# Substitutions in a nanobody against a Streptomyces DUF5133 domain-containing protein

Our target was a DUF5133 domain-containing protein from Streptomyces: MEIANARSPQPPSPPPPGTLLPAPDVLRGHLHHLRAVRRRTLAAPDDPALRAALEDAAYTLCVLMGQRNTHSALIAAEERVAAHRLPPYAAPDGPA

Our starting nanobody, numbered sequentially along the chain, was: EVQLVESGGGLVQAGGSLRLFCAASGFNLGRTIFAWLRQAPGKRREWVAYIFRNIPLGYADSVRDRFTISRDNAKNTVSLQMNSLKPEDTAIYFCAAKEPNLDNIGKAWENFDHWGQGTQVTVSS

Modelled complex:
Amino acid sequence: MEIANARSPQPPSPPPPGTLLPAPDVLRGHLHHLRAVRRRTLAAPDDPALRAALEDAAYTLCVLMGQRNTHSALIAAEERVAAHRLPPYAAPDGPA
Amino acid sequence: EVQLVESGGGLVQAGGSLRLFCAASGFNLGRTIFAWLRQAPGKRREWVAYIFRNIPLGYADSVRDRFTISRDNAKNTVSLQMNSLKPEDTAIYFCAAKEPNLDNIGKAWENFDHWGQGTQVTVSS
Repeated sequence: MEIANARSPQPPSPPPPGTLLPAPDVLRGHLHHLRAVRRRTLAAPDDPALRAALEDAAYTLCVLMGQRNTHSALIAAEERVAAHRLPPYAAPDGPA
Repeated sequence: EVQLVESGGGLVQAGGSLRLFCAASGFNLGRTIFAWLRQAPGKRREWVAYIFRNIPLGYADSVRDRFTISRDNAKNTVSLQMNSLKPEDTAIYFCAAKEPNLDNIGKAWENFDHWGQGTQVTVSS
């Protein structure tokens, strides 16, 4: 624990709104992870390791998006990923 | 017991580069935001850059594109690479840490729980 001196400077300014914007591909990867863990937790709801993993993934998303709850964080994250996607694909040729 | 120790400060000419290091021990790395802040003489302490896990969360506009925050989890180190330094970057630079409270996430960065002692960066004309 660090103790500030008796005449500490003024508190720092908060970050400007919207500055917490992770790269869209990193965010998409975390959304995929969270959805997979949620699916596994629904299939095994009494598994404490899956509960902890879901709570951790949800907490991470909230921090990344600056949102108080998972629902708001999901909406914000999905909107950001969608805004950086190319238009919906209508792939004329879909070879791998 | 948690601890933050900054290093890498010094005197550099304008246009030069420095890399600051923050040794962080005792923290829950998966739940802790780390930040660099700075305070110039006679000015308020201001945020510079934030990182969570290995994802930069943001940069102050005055340092965007010149500074890069990164984290090395294996070494428990947060770094700040500072390029194209200007005299207005002269300040004491602090490493700080916070485990955010989600109930108040929009204000989580107003009060950091833990601070290092600071390292002086002086940029000469």

Everything said here about structures and binding was computed, not measured.

## Mutant 1

We began with three binder substitutions: F to N at position 52, L to I at 57 and D to S at 103. This mutant was predicted to engage the target about as strongly as the parent sequence, which we kept. It sat differently, though. Binder position 52 traded aromatic packing against target Y59, T60 and V63 for a hydrogen bond to T60, while positions 57 and 103 had no lasting partners.

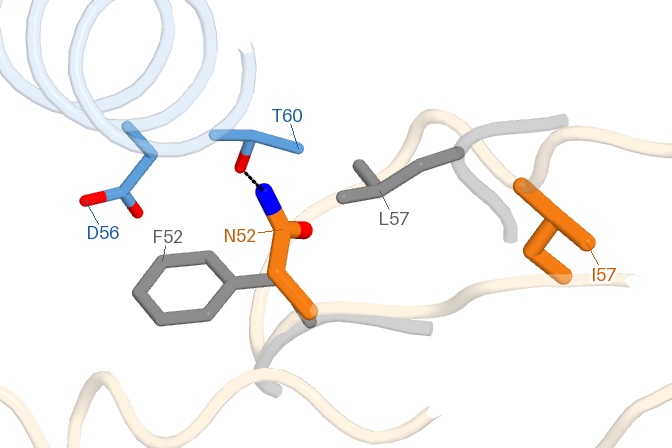
F to N at position 52 and L to I at 57, with the old binder overlaid on the new pose, old side chains gray, new ones orange, and target D56 and T60 blue. Here and below, any dashes link polar atoms that lie close in one sampled model; the text counts only contacts that most of the models share.

## Mutant 2

Next came I to D at position 55, L to V at 102 and D to W at 103. The model suggested that these left affinity lower than before. Binder I55 had rested against target L64, and binder L102 against target Y59 and C62. Lost hydrophobic packing was plausible, but the mutant could not be placed reliably.

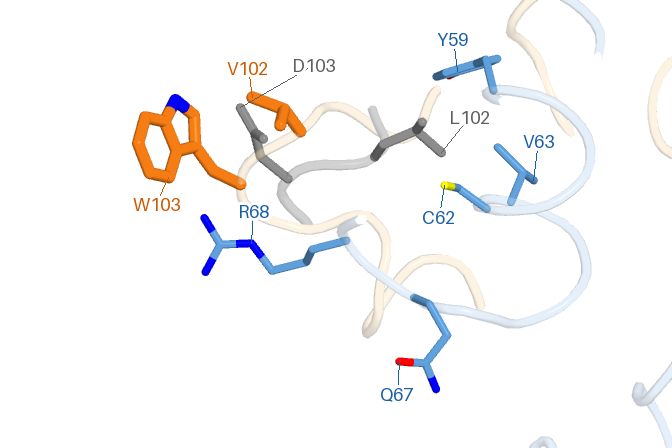
L to V at position 102 and D to W at 103, with target Y59, C62 and R68.

## Mutant 3

With A to R at position 108, the binder appeared in the prediction to outbind the parent sequence. This CDR3 alanine had made no consistent contact. Arginine lay against target V63 and hydrogen-bonded to its backbone, presumably helped by having a long stem tipped with donors. Binder R53 also gained packing against target T60. This became the parent sequence.

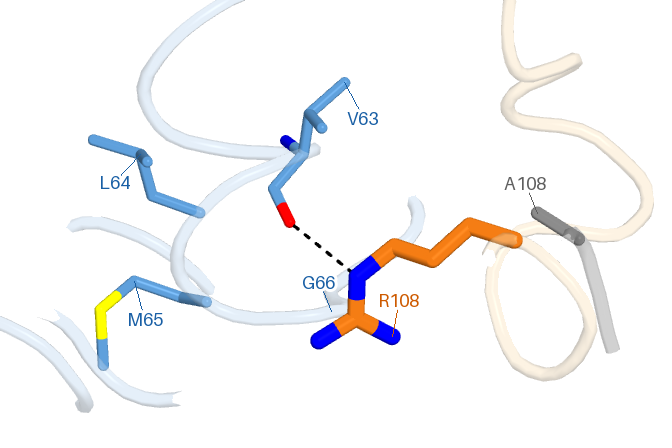
A to R at position 108, with target V63 through G66.

## Mutant 4

Now take F to Y at position 52, I to V at 105 and E to R at 110. Predicted binding trailed that of the parent sequence. Binder position 52 lost target L64, position 110 lost a glancing contact with target P14, and position 53 lost its packing against target T60. Binder V105 kept isoleucine's partners. We could not assign the loss to any one substitution.

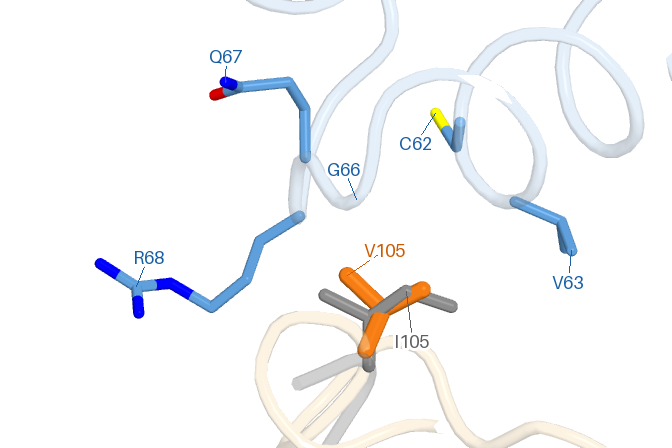
I to V at position 105, with target V63, G66, Q67 and R68.

## Mutant 5

The mutant with W to E at position 109 engaged the target less strongly in the model than the parent sequence did. Tryptophan had covered target P15 and L20; glutamate held neither, and the binder shifted. A charge probably suited this nonpolar patch poorly.

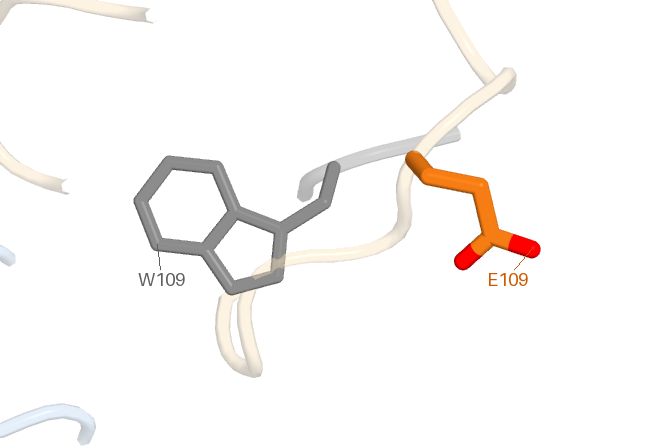
W to E at position 109, with the old binder overlaid on the new pose and no target residue within drawing range.

## Mutant 6

Here we had F to W at position 52, L to M at 57 and R to V at 108. Together they left modelled affinity lower than before. The binder moved, its M57 settling against target L64 and its W52 against target Y59, T60 and V63. Binder V108 lost arginine's hold on target V63, a likely cost, though not isolated here.

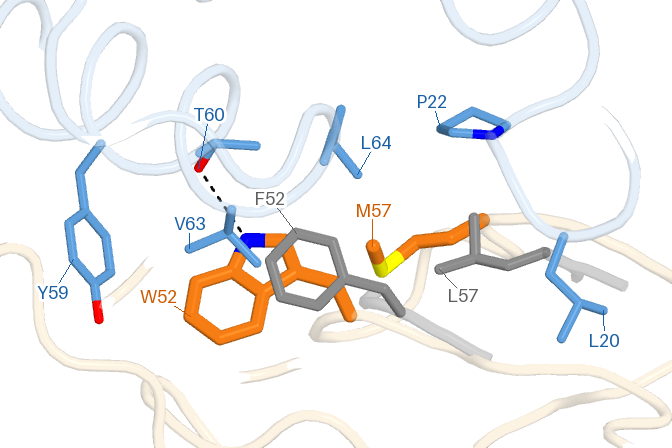
F to W at position 52 and L to M at 57, with target L20, Y59, T60, V63 and L64.

## Mutant 7

With Y to W at position 50 and E to D at 99, the binder was predicted to underperform the parent sequence. The larger ring kept target L20 but lost P15, and position 99 no longer grazed target Y59. Notice also the indirect effect: the pose shifted, and binder R108 lost its hydrogen bond to target V63.

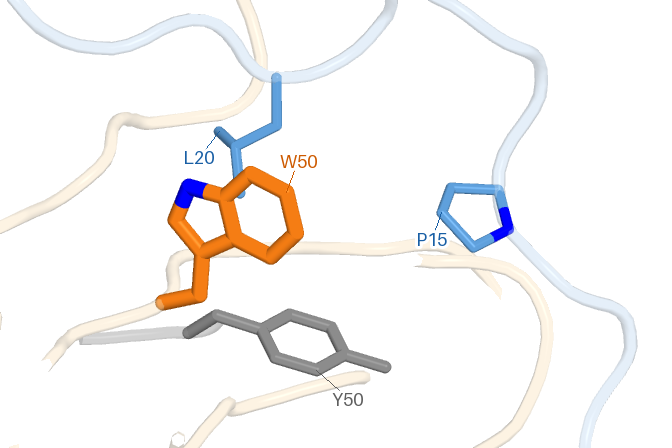
Y to W at position 50, with target P15 and L20.

## Mutant 8

Then L to I at position 57 returned on its own. Computed binding surpassed that of the parent sequence. Leucine had only brushed target T19, L20, L21 and L64, whereas isoleucine settled against L20. The two side chains are the same size, so branching nearer the backbone probably gave a better fit. We carried this substitution forward.

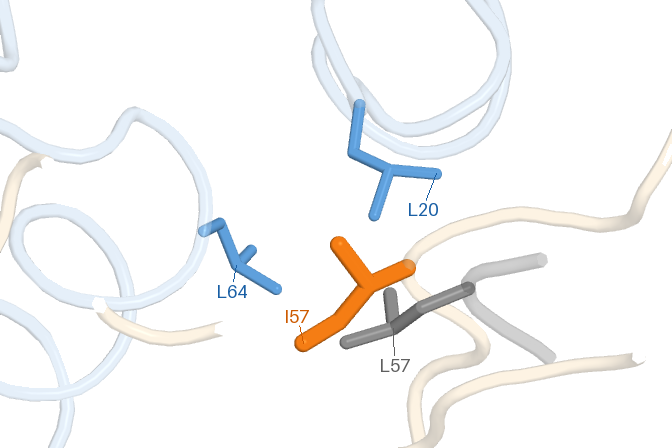
L to I at position 57, with target L20 and L64.

## Mutant 9

The mutant with P to W at position 100 was predicted to engage the target far less strongly than the parent sequence. Tryptophan still met target V63, but the binder shifted, costing its I57 the packing against target L20 and its R108 that against target G66. The ring may have been too bulky.

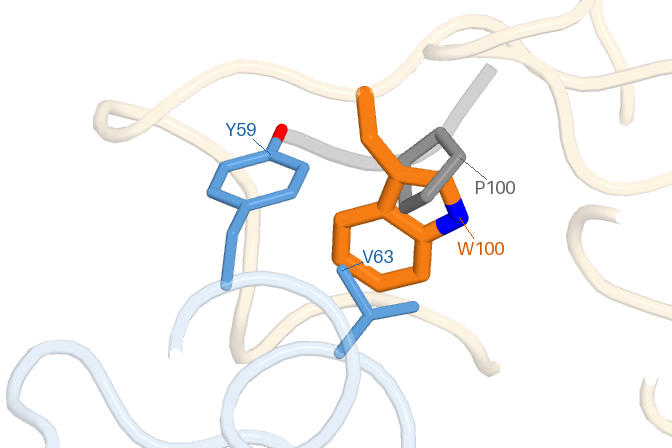
P to W at position 100, with target Y59 and V63.

## Mutant 10

The model suggested that R to M at position 108 left affinity lower than before. In this parent sequence, arginine hydrogen-bonded to the backbone of target L20, V63 and L64. Methionine still leaned on V63, but its side chain cannot donate hydrogen bonds. Length alone was apparently not enough.

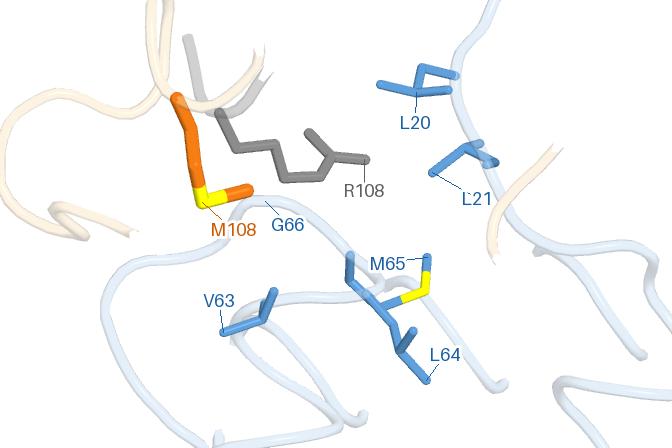
R to M at position 108, with target L20, V63, L64 and G66.

## Mutant 11

With P to I at position 100 and W to G at 109, the binder was predicted to outbind the parent sequence. Binder I100 retained target V63 and made a backbone hydrogen bond to target Y59, as the starting design had. Glycine gave up most of tryptophan's contact, but binder R108 now lay against target L20, perhaps using the vacated space. Binder L102 and I105 gained target R68 and C62, respectively. Both substitutions went forward, their contributions unresolved.

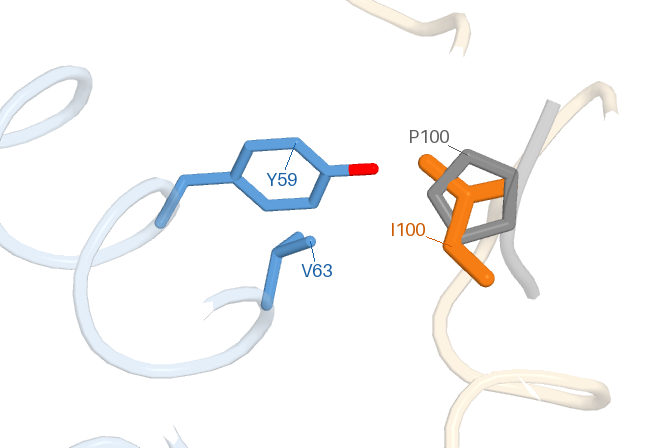
P to I at position 100, with target Y59 and V63.

## Mutant 12

Consider R to K at position 53, I to L at 57 and I to V at 105. Predicted binding resembled that of the parent sequence, which stayed in place. Binder K53 formed a salt bridge with target D56, while positions 57 and 105 lost target L20 and C62, respectively. Gains and losses may have cancelled.

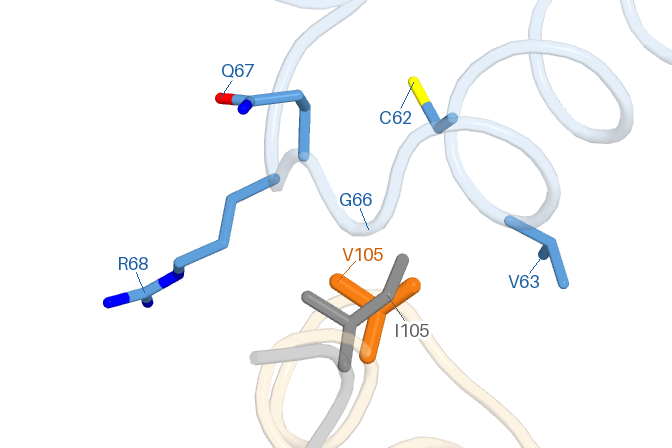
I to V at position 105, with target C62, V63, G66 and R68.

## Mutant 13

This mutant combined R to K at position 53, P to V at 56 and G to E at 106. In the model it engaged the target more strongly than the parent sequence did. Lysine again paired with target D56 and preserved the hydrogen bond to target T60. Glutamate lay against target R68, a plausible charge match, while valine, like proline, only skimmed target P22 and V26. All three entered the parent sequence, with none earning sole credit.

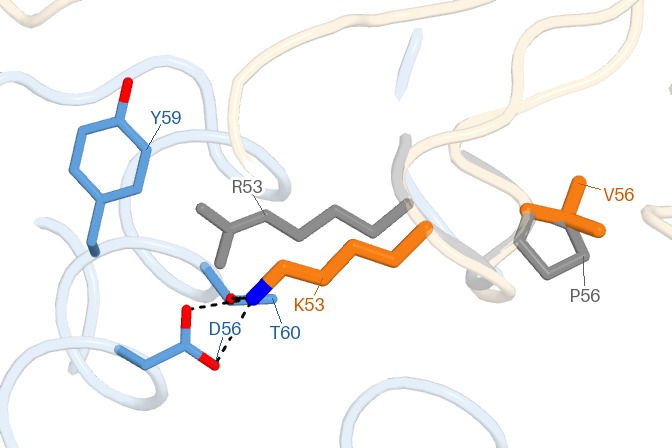
R to K at position 53 and P to V at 56, with target D56, Y59 and T60.

## Mutant 14

Next were I to L at position 57, D to E at 103 and R to M at 108. These left computed affinity far lower than before. Binder L57 lost the packing against target L20 and the backbone pairing with L21, and methionine lost arginine's hydrogen bonds. Both losses echoed earlier single substitutions. Position 103 remained at the fringe of target R68.

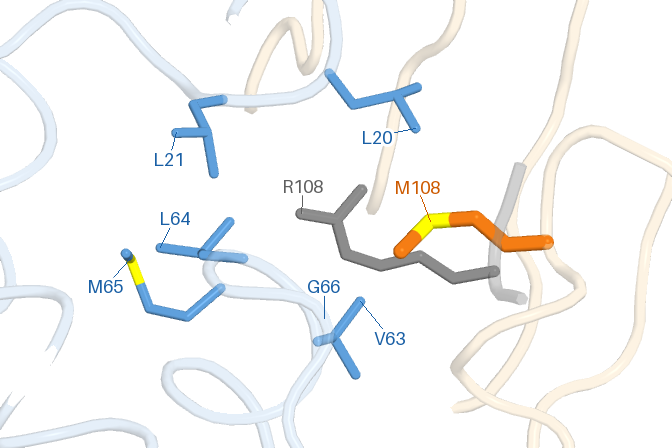
R to M at position 108, with target L20, L21, V63 and L64.

## Mutant 15

With I to V at position 105 alone, the binder was predicted to underperform the parent sequence by a wide margin. Isoleucine had nestled among target C62, V63, G66 and R68; valine, in a different pose, merely grazed R68. Remember that mutant 12 tolerated this substitution, so the missing methyl group's value seemed to depend on the surrounding sequence.

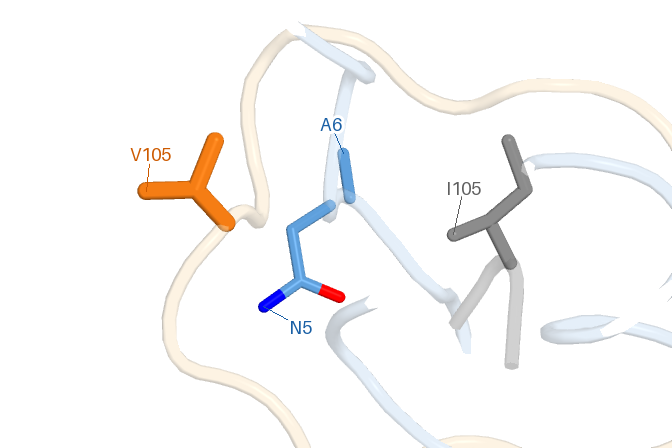
I to V at position 105, with target N5 and A6 and the old binder overlaid on the new pose.

## Mutant 16

After F to L at position 52, modelled binding fell far behind that of the parent sequence. Phenylalanine had covered target T60 and V63, but leucine scarcely reached T60. The binder shifted, and its K53 lost the hydrogen bond to target T60. The ring probably helped seat CDR2 against this helix.

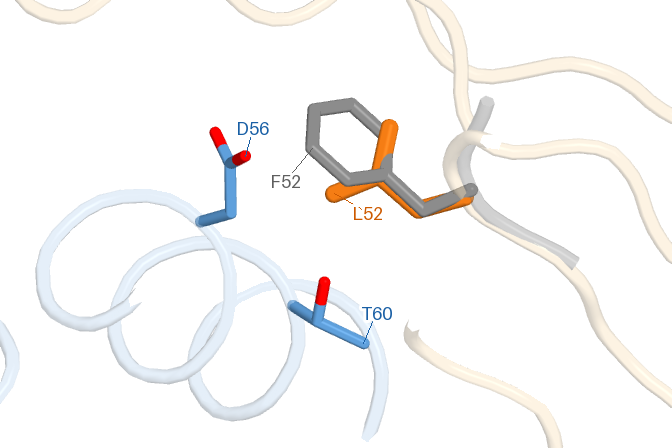
F to L at position 52, with target D56 and T60 and the old binder overlaid on the new pose.

## Mutant 17

The mutant with G to R at position 30 and Y to H at 50 was predicted to engage the target far less strongly than the parent sequence. It adopted another pose, with binder position 50 meeting target L64 instead of L20, and the new arginine finding no stable partner. Losing tyrosine's packing may have mattered, but the substitutions were not tested separately.

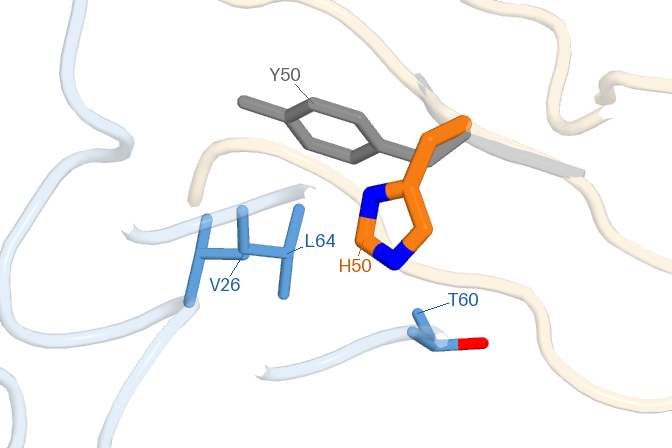
Y to H at position 50, with target V26, T60 and L64 and the old binder overlaid on the new pose.

## Mutant 18

The model suggested that D to M at position 103 left affinity far lower than before. Aspartate had only lightly touched target R68; methionine had no consistent contact, and the binder sat differently. So faint a contact did not explain so large a loss.

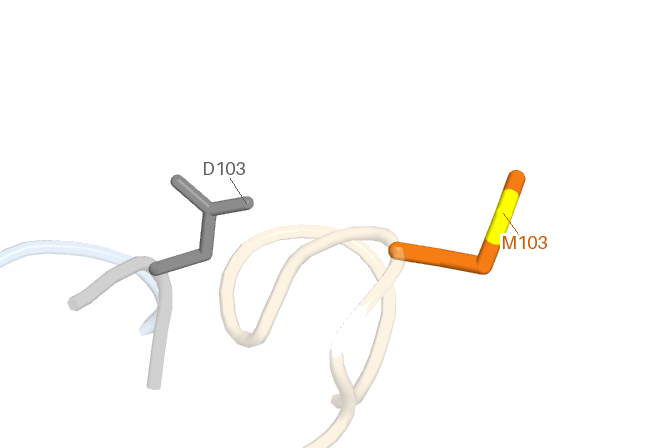
D to M at position 103, with the old binder overlaid on the new pose and no target residue within drawing range.

## What the predictions favored

Our best design was mutant 13, predicted to bind far better than the starting nanobody, with a confidently modelled interface: EVQLVESGGGLVQAGGSLRLFCAASGFNLGRTIFAWLRQAPGKRREWVAYIFKNIVIGYADSVRDRFTISRDNAKNTVSLQMNSLKPEDTAIYFCAAKEINLDNIEKRGENFDHWGQGTQVTVSS

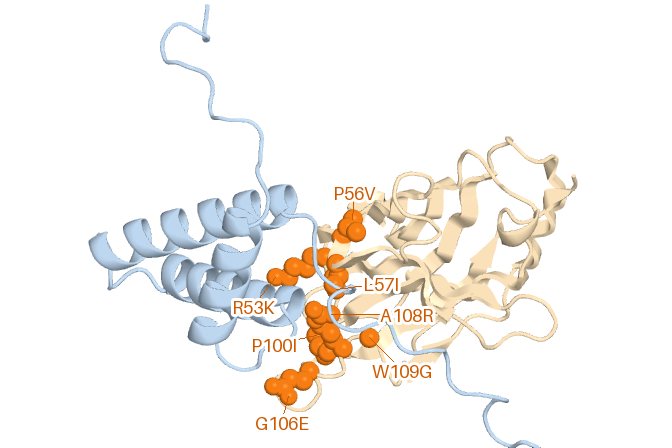
The whole final complex, with the target pale blue, the binder pale orange and side chains that differ from the start as orange spheres.

So what did this target want? The predictions favored hydrophobic cover from target Y59 to R68, supplied by binder F52, I55, I100, L102 and I105. Target L20 was best served by binder Y50 and I57, while framework residues lined the target's proline-rich stretch from Q10 to P15.

Among polar contacts, the clearest preference was arginine at binder position 108, linking the backbone of target L20 with that of V63 and L64. Binder K53 beside target D56 and binder E106 beside target R68 were favored as part of a group, as were binder I100 and G109 as a pair.

As for what to avoid in the binder, single substitutions argued against tryptophan at 100, glutamate at 109, methionine at 103 or 108, and, in the final sequence, trimming F52 to leucine or I105 to valine.